The target is a DUF4189 domain-containing protein from Gammaproteobacteria.

Target sequence: MKKSLKHLLCLGLLGLSGSVYAEGGSCPSGYYPVGGQGAQGCAPIPNYNNGRQQGGSQPPPRPTGYWVKTWGAIAPSPKGGVLGTAVGADSKAEAERLALADCKKKGGQSCQVDLAYHNQCAAMILGDKTYNVAHAASVDEASRIGIKLCYNKNGACSVYYSACTEPRFVKY

Starting nanobody, numbered sequentially along the chain: QVQLQESGGGLVQAGGSLRLSCAASGSTSIFFSAGWYRQAPGKQREFVAISYDGTTNYAGSVKGRFTISRDNAKNTVYLQMNSLEPEDTAVYYCNVREGLRLYWGQGTQVTVSA

The two are predicted to dock like this:
């Protein structure tokens, strides 16, 4: 038999940036949207979680800082048997560059970016025939999605790598 | 660099048994997974059996008749095939996963005569 190592069926670009999840109006409870210098984020509302805002007529609190998105990337070298990764980068391009550099530093050949993501978590799943990547709001969910997709094409599936890239708070 | 060599194929009458072997050379580590696949003429390669992380899985068409096993000391994967049927006729390939690297054997022919 001629070995035809199937390259990763990559869903990475379908999970583009996760920017759908990090919109200016989509802050979680206890946070309000902020922006500046190309950043999008949420700032904490002081005293929100206490449920002790008295009177209800106080002016809104001033923000003490702002959140900026951070980027991660997953860049395997299937032929070289190594994985390059990055988290906490300031841009998509930087995350991809760092992940490719990490892959090459580890001795990778034909390194390729399979996923870039922001303010989210990601998982890379190995199967007996293929591997895939997934992203979600948590490692657990990214892993579940990745495992489910893996079993569509494989009889053995396991999480190989998982990580999160958290937004970074910048104080004024 | 891992190299895989299958052996143990051949001609057998229906109802008979064969034991396939897949010897791995060049490996210095334990494989994440080892499996068997088969390809009949004119058909796509199909899954037969897999062993990983203390678990085994089988294709429905071979469950109860085929058994995958490993001998880590010999770095060898086996497929015991019992109650063979003419529909089991194919080239059988083993594979192993070592990290991100996936290796395939050259294949061994199994022919089951009616």
């Amino acid at each position: 038999m001629k070995k035809s190592l199937k390259h990763l069926l990559c869903l990475g670009l379908l999970g583009l940036s996760g920017s759908v999840y990090a919109e200016g109006g989509s802050c979680p409870s206890g946070y309000y949207p902020v922006g500046g210098q190309g950043a999008q984020g949420c700032a904490p509302i002081p005293n929100y979680n206490n449920g002790r805002q008295q009177g209800g007529s106080q002016p809104p609190p001033r923000p003490t800082g702002y959140w900026v998105k951070t980027w991660g990337a997953i860049a395997p070298s299937p032929k070289g048997g190594v994985l390059g990764t990055a988290v906490g980068a300031d841009s998509k391009a930087e995350a991809e560059r760092l992940a490719l550099a990490d892959c090459k530093k580890k001795g990778g050949q034909s390194c390729q970016v399979d996923l870039a993501y922001h303010n989210q978590c990601a998982a890379m799943i190995l199967g007996d025939k293929t591997y895939n990547v997934a992203h979600a709001a948590s490692v657990d969910e990214a892993s579940r999605i990745g495992i489910k997709l893996c079993y569509n094409k494989n009889g053995a599936c396991s999480v190989y790598y998982s990580a999160c890239t958290e937004p970074r708070f910048v104080k004024y | 660099q891992v190299q895989l060599q299958e052996s143990g194929g051949g001609l057998v009458q229906a109802g008979g048994s064969l034991r396939l072997s897949c010897a791995a050379s060049g490996s210095t580590s334990i494989f994440f997974s080892a499996g068997w696949y088969r390809q009949a003429p004119g058909k796509q390669r199909e899954f037969v059996a897999i062993s990983y992380d203390g678990t085994t899985n089988y294709a429905g068409s071979v469950k109860g008749r085929f058994t995958i096993s490993r001998d880590n000391a010999k770095n060898t994967v086996y497929l015991q095939m019992n109650s063979l049927e003419p529909e089991d006729t194919a080239v059988y390939y083993c594979n192993v996963r070592e990290g991100l690297r996936l290796y395939w054997g050259q294949g061994t022919q199994v022919t089951v005569s009616a």

All structures and binding effects described here are computational predictions, and none has been measured.

The first mutant carries L100Y, and the predicted verdict is strongly destabilizing for binding. In the starting binder, L100 of CDR3 rests against G81, V82, L83, M124 and Y160, a largely nonpolar patch on the target's strands. With tyrosine there, the complex cannot be placed reliably, so the new contacts are unknown. A rigid ring tipped with a hydroxyl may be a poor match for a surface that accommodates leucine. The starting design remains the running best.

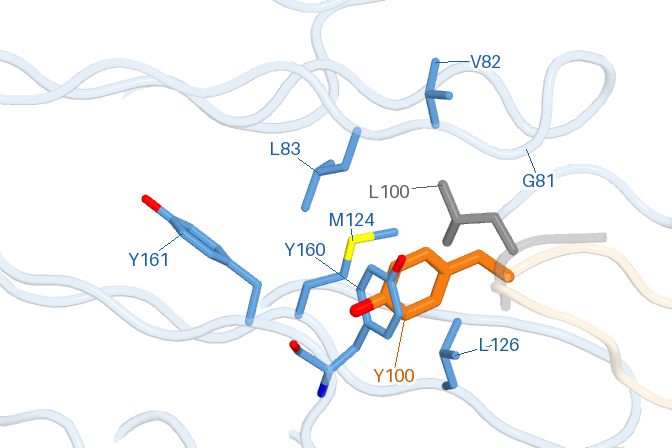
L100Y overlaid on the earlier pose near target V82, L83, M124 and Y160, with the old side chain gray, the new one orange and target residues blue. These views use one predicted model apiece and draw its polar contacts as dashes; the description keeps to bonds found in a majority of the models.

Given L100R, the mutant is expected to fall far short of the running best in binding the target. Arginine has a hydrocarbon stem, but it ends in a charged group that needs water or polar partners. The patch around target V82, L83 and M124 probably offers little to compensate for burying that charge. No dependable binding arrangement emerges, and leucine stays.

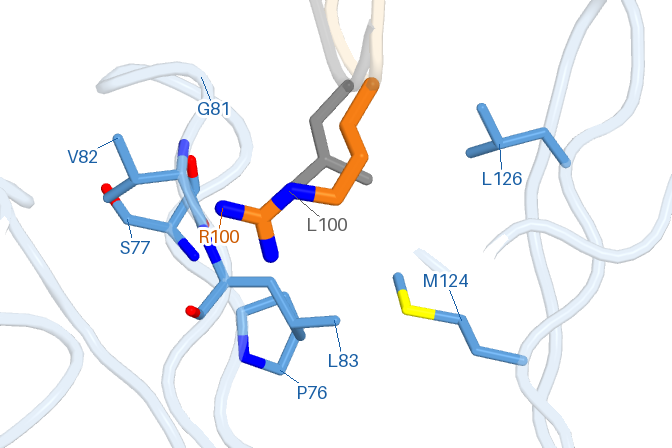
L100R overlaid on the earlier pose near target G81, V82, L83 and M124.

Should R97K be made, recognition of the target is predicted to deteriorate sharply. R97, also in CDR3, lies against target L126 and forms hydrogen bonds to the backbone of G127 and T130. The lysine mutant has no well-defined pose. Since both residues are positive, charge alone seems insufficient: arginine's flat guanidinium group can donate hydrogen bonds across a wider span than lysine's single amino group. Arginine is retained.

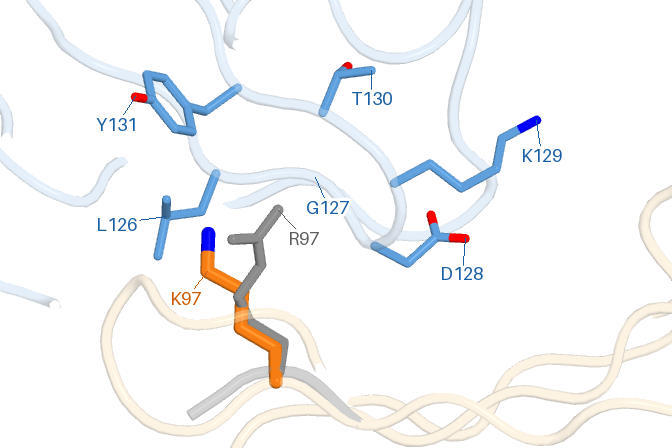
R97K overlaid on the earlier pose beside target L126, G127 and T130.

In the modelled complex, F32L appears to impair binding to the target. F32 belongs to the binder's CDR1 and touches S158 on a target strand. Leucine keeps the position hydrophobic but gives up the flat ring, which may be what suits this contact. The mutant's position on the target is uncertain, and the replacement is dropped.

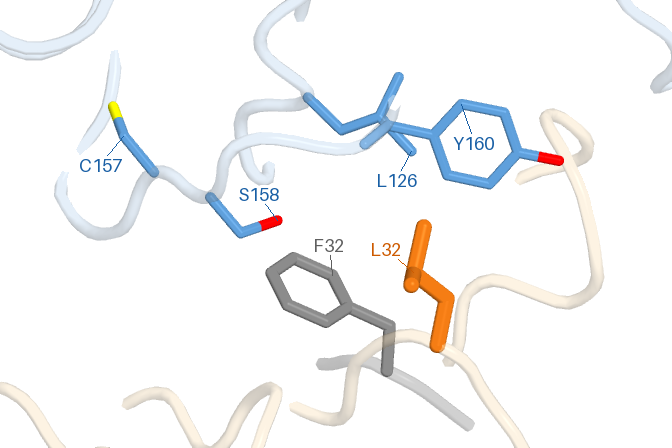
F32L with target L126, C157, S158 and Y160.

For L100V, the computed verdict is strongly destabilizing for binding. Valine is nonpolar like leucine, but it is one carbon shorter and branches next to the backbone. It may be unable to span the target patch from V82 to M124 and Y160, although no trustworthy pose is available to confirm this. Hydrophobic character by itself is evidently not enough, and the running best is unchanged.

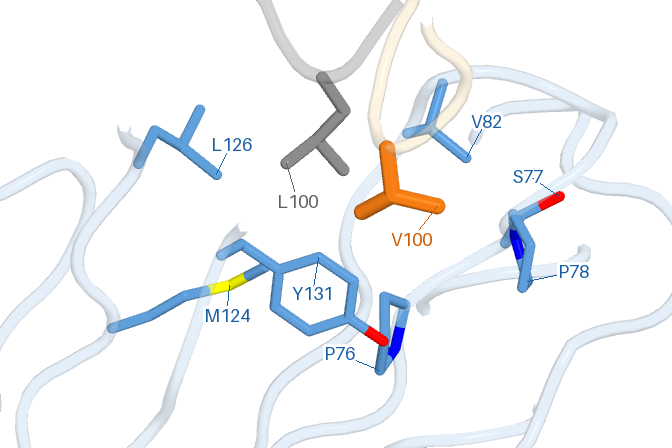
L100V with target P76, V82, M124 and L126.

Given N95L+R101Y+L102Y, the mutant is expected to bind far less well than the running best. All three positions are in CDR3. In the starting design, N95 forms a hydrogen bond to the backbone of target D128, R101 bonds to the backbone of G80 while lying along G80 and G81, and L102 touches K129. The replacements remove a polar amide and a positive charge and introduce two large rings. The resulting complex is poorly defined, and the loss cannot be assigned to any one of them. None is kept.

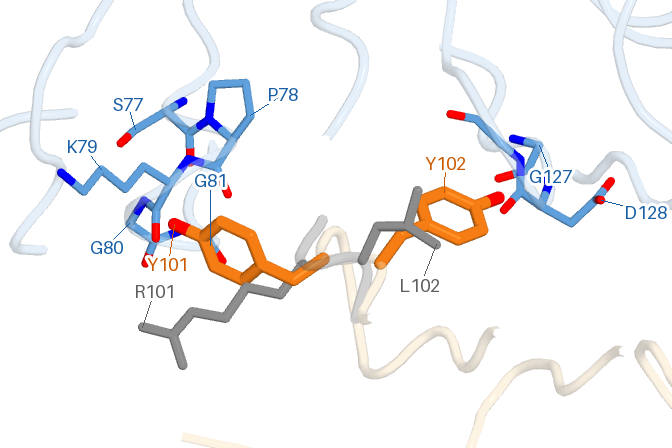
R101Y and L102Y overlaid on the earlier pose near target G80, G81, D128 and K129.

Should L102F be made, predicted recognition of the target will deteriorate greatly. Binder L102 leans on target K129, beside the D128 that binder Y37 and N95 both engage. Phenylalanine is broader and less adaptable than leucine and could crowd this group of contacts. That remains an inference, because the mutant does not settle convincingly on the target. Leucine stays at 102.

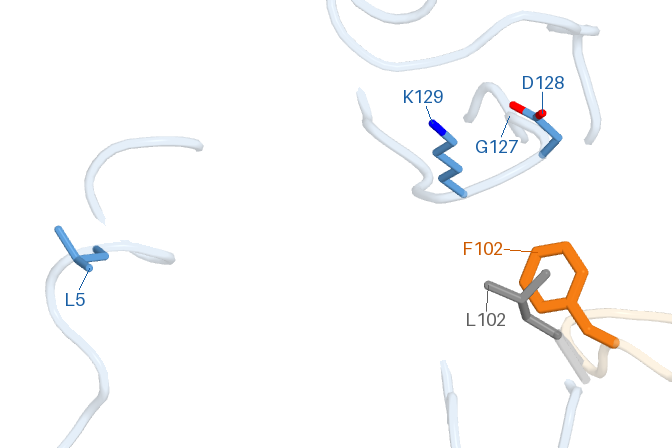
L102F with target G127, D128 and K129.

L100F appears, by prediction, to impair binding to the target. The setback is smaller than with tyrosine, arginine or valine, but the leucine's contacts around target V82, L83 and M124 again give way to an uncertain pose. Taken together, these mutants suggest that the patch prefers a nonpolar side chain with enough reach, and leucine's shape over a ring. The starting design is still the running best.

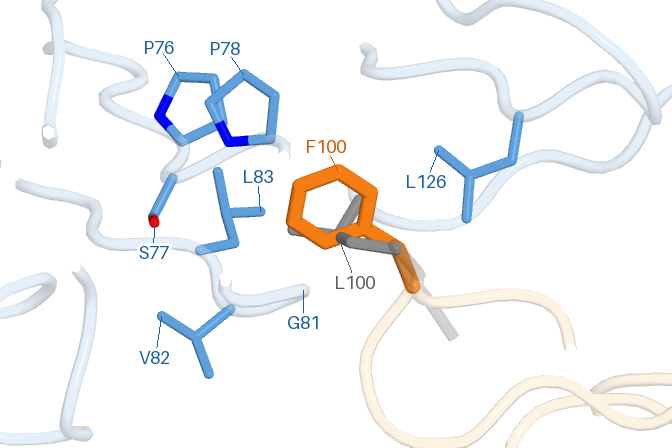
L100F with target G81, V82, L83 and L126.

The next mutant carries F32H, and its predicted verdict is stabilizing for binding. Where phenylalanine only touches target S158, histidine forms a hydrogen bond with it and also lies against Y160. Histidine keeps a flat ring while adding nitrogens that can pair with a serine hydroxyl. This combination plausibly explains why it gains where leucine, which has neither feature, loses. The F32H mutant becomes the running best.

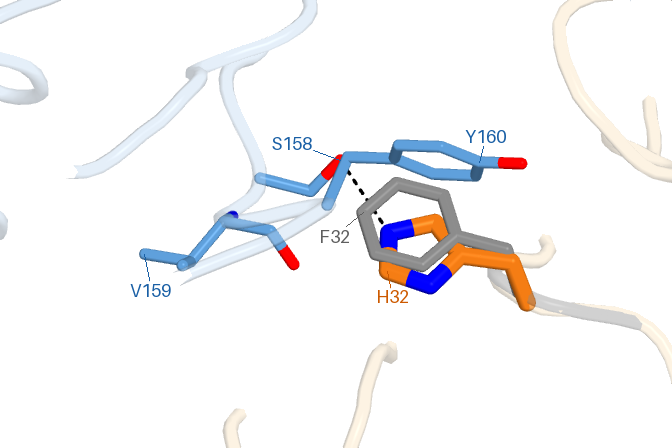
F32H with target S158, V159 and Y160, the old binder overlaid on the new pose.

Given R101L, the mutant is expected to roughly equal the running best in binding the target. Leucine gives up the arginine's hydrogen bond to the backbone of target G80, along with its packing on that residue, but still touches G81. The charge and the hydrogen bond therefore seem dispensable, perhaps because water competes well for polar groups at this target loop. With no clear gain, the running best keeps R101.

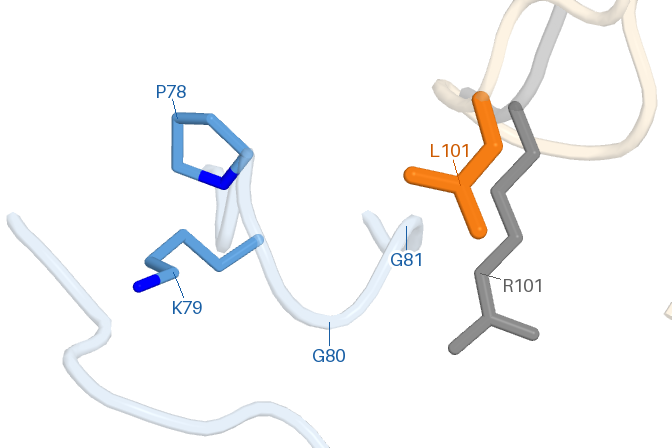
R101L with target P78, K79, G80 and G81.

Should T55I be made, recognition of the target is predicted to worsen greatly. T55 sits in the binder's CDR2 and has no persistent contact with the target. Isoleucine keeps threonine's branching but exchanges its hydroxyl for more hydrocarbon, and the mutant yields no reliable pose. The contacts do not explain this result. The running best keeps threonine.

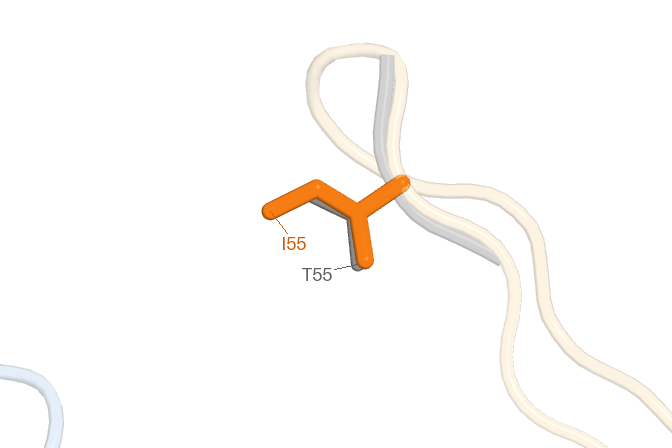
T55I overlaid on the earlier pose, with no target residue close enough to be drawn.

In the prediction, Y52N appears to impair binding severely. Y52 of CDR2 bonds to target Y151 and touches A156 in the starting design, but in the running best it rests on S158. Asparagine can form hydrogen bonds, yet it is much shorter and has no aromatic face to lay against the target strand. Lost surface contact is a likely reason for the setback, though the mutant's placement is unresolved. Tyrosine is retained.

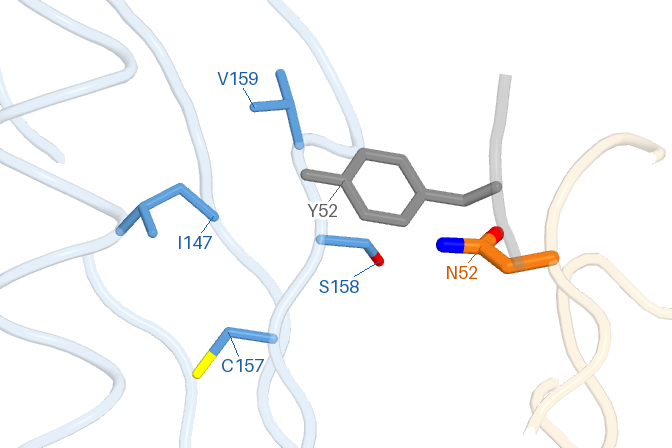
Y52N with target I147, C157, S158 and V159.

For I30T+T55I+R101L, the computed verdict is strongly stabilizing for binding. Neither position 30 in CDR1 nor position 55 in CDR2 makes a lasting contact with the target, before or after replacement. L101 again touches target G81 and lacks the arginine's bond to G80. These contacts do not account for the gain.

On their own, T55I is predicted to be very harmful and R101L about neutral, while I30T has not been tried alone. The replacements may act together on the shape of the binder's loops, but none can be given the credit. All three are carried forward with H32 as the new running best.

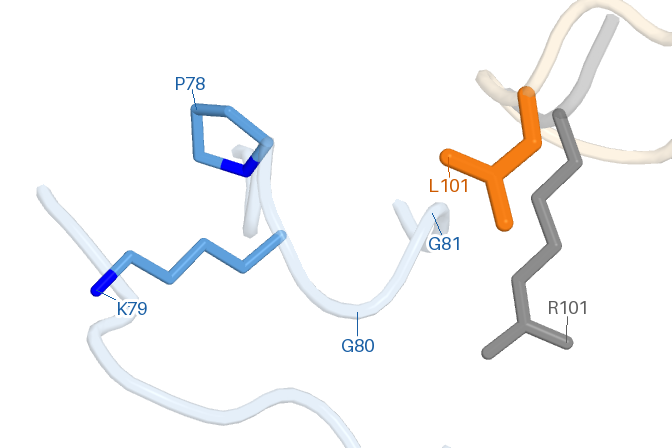
R101L with target P78, K79, G80 and G81.

Given H32L+L100Q+L101V, the mutant is expected to fall well below the running best in binding the target. In the running best, H32 bonds to target S158 and touches Y160, and L101 touches G81. L100 contacts target P76, G81, V82, M124, L126 and Y160, and its backbone forms a hydrogen bond with that of G81. The replacements remove the histidine ring, bring a polar amide to the nonpolar patch and shorten the side chain at 101. No credible pose results. The loss agrees with earlier mutants at 32 and 100, but the three effects cannot be separated, and none of the replacements is kept.

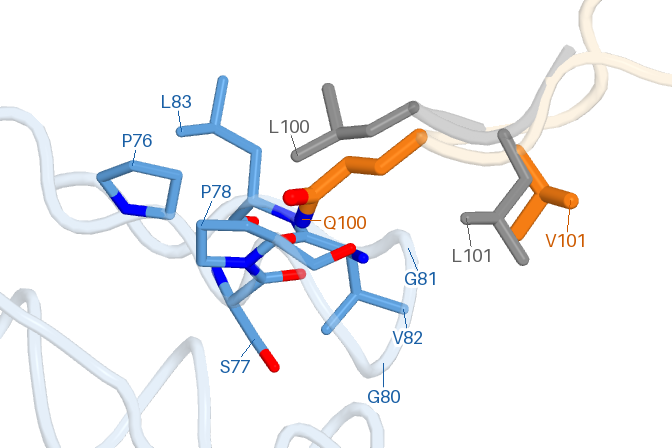
L100Q and L101V overlaid on the earlier pose near target P76, G80, G81, V82 and L83.

Should Y52W be made, recognition of the target is predicted to improve. In the running best, Y52 lies against target S158 and V159. Tryptophan preserves both contacts and adds a hydrogen bond to the backbone of C157. Its indole offers a broad face and an NH donor, which seems to suit a strand with an available backbone carbonyl. The contrast with asparagine suggests that a polar group helps here when it comes with a large ring. Y52W is carried forward.

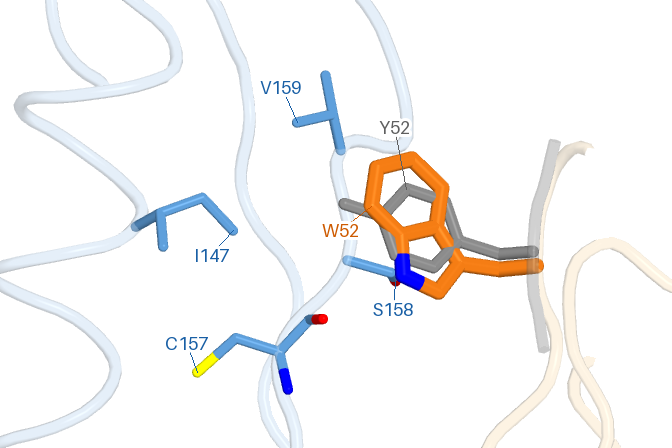
Y52W with target I147, C157, S158 and V159.

The overall best design is thus I30T+F32H+Y52W+T55I+R101L. It is predicted to bind far better than the starting nanobody, and its interface is modelled with confidence.

Final sequence: QVQLQESGGGLVQAGGSLRLSCAASGSTSTFHSAGWYRQAPGKQREFVAISWDGITNYAGSVKGRFTISRDNAKNTVYLQMNSLEPEDTAVYYCNVREGLLLYWGQGTQVTVSA

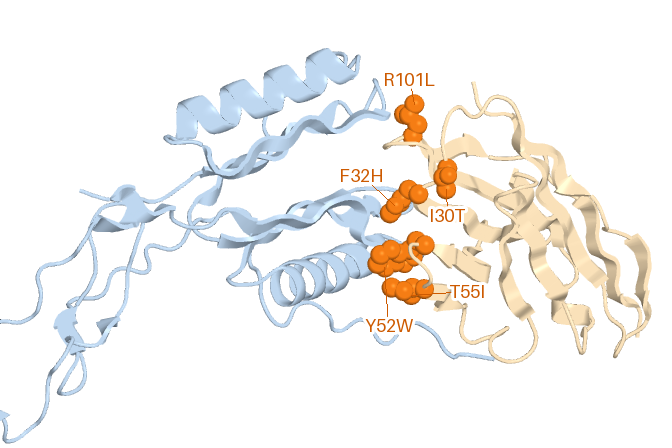
The whole final complex, with the target pale blue, the binder pale orange and the side chains that differ from the start shown as orange spheres.

For this target, the predictions favor leucine at binder position 100, covering the patch formed by target P76, G81, V82, L83, M124, L126 and Y160. They favor arginine at 97, lying on target L126 and bonding to the backbone of G127. Along the target strand from C157 to Y160, they favor rings that also form hydrogen bonds: histidine at 32 for S158 and tryptophan at 52 for the C157 backbone. Binder Y37 and L102 meet target D128, while F47 and I50 cover the loop at G155 and A156, although of these only L102 has been varied. Position 101 accepts either arginine or leucine beside target G81.

The predictions argue against aromatic, charged or shorter side chains at 100, lysine at 97, leucine at 32, asparagine at 52 and phenylalanine at 102. Isoleucine at 55 is favored only in the company of T30 and L101, so these three are best kept as a set.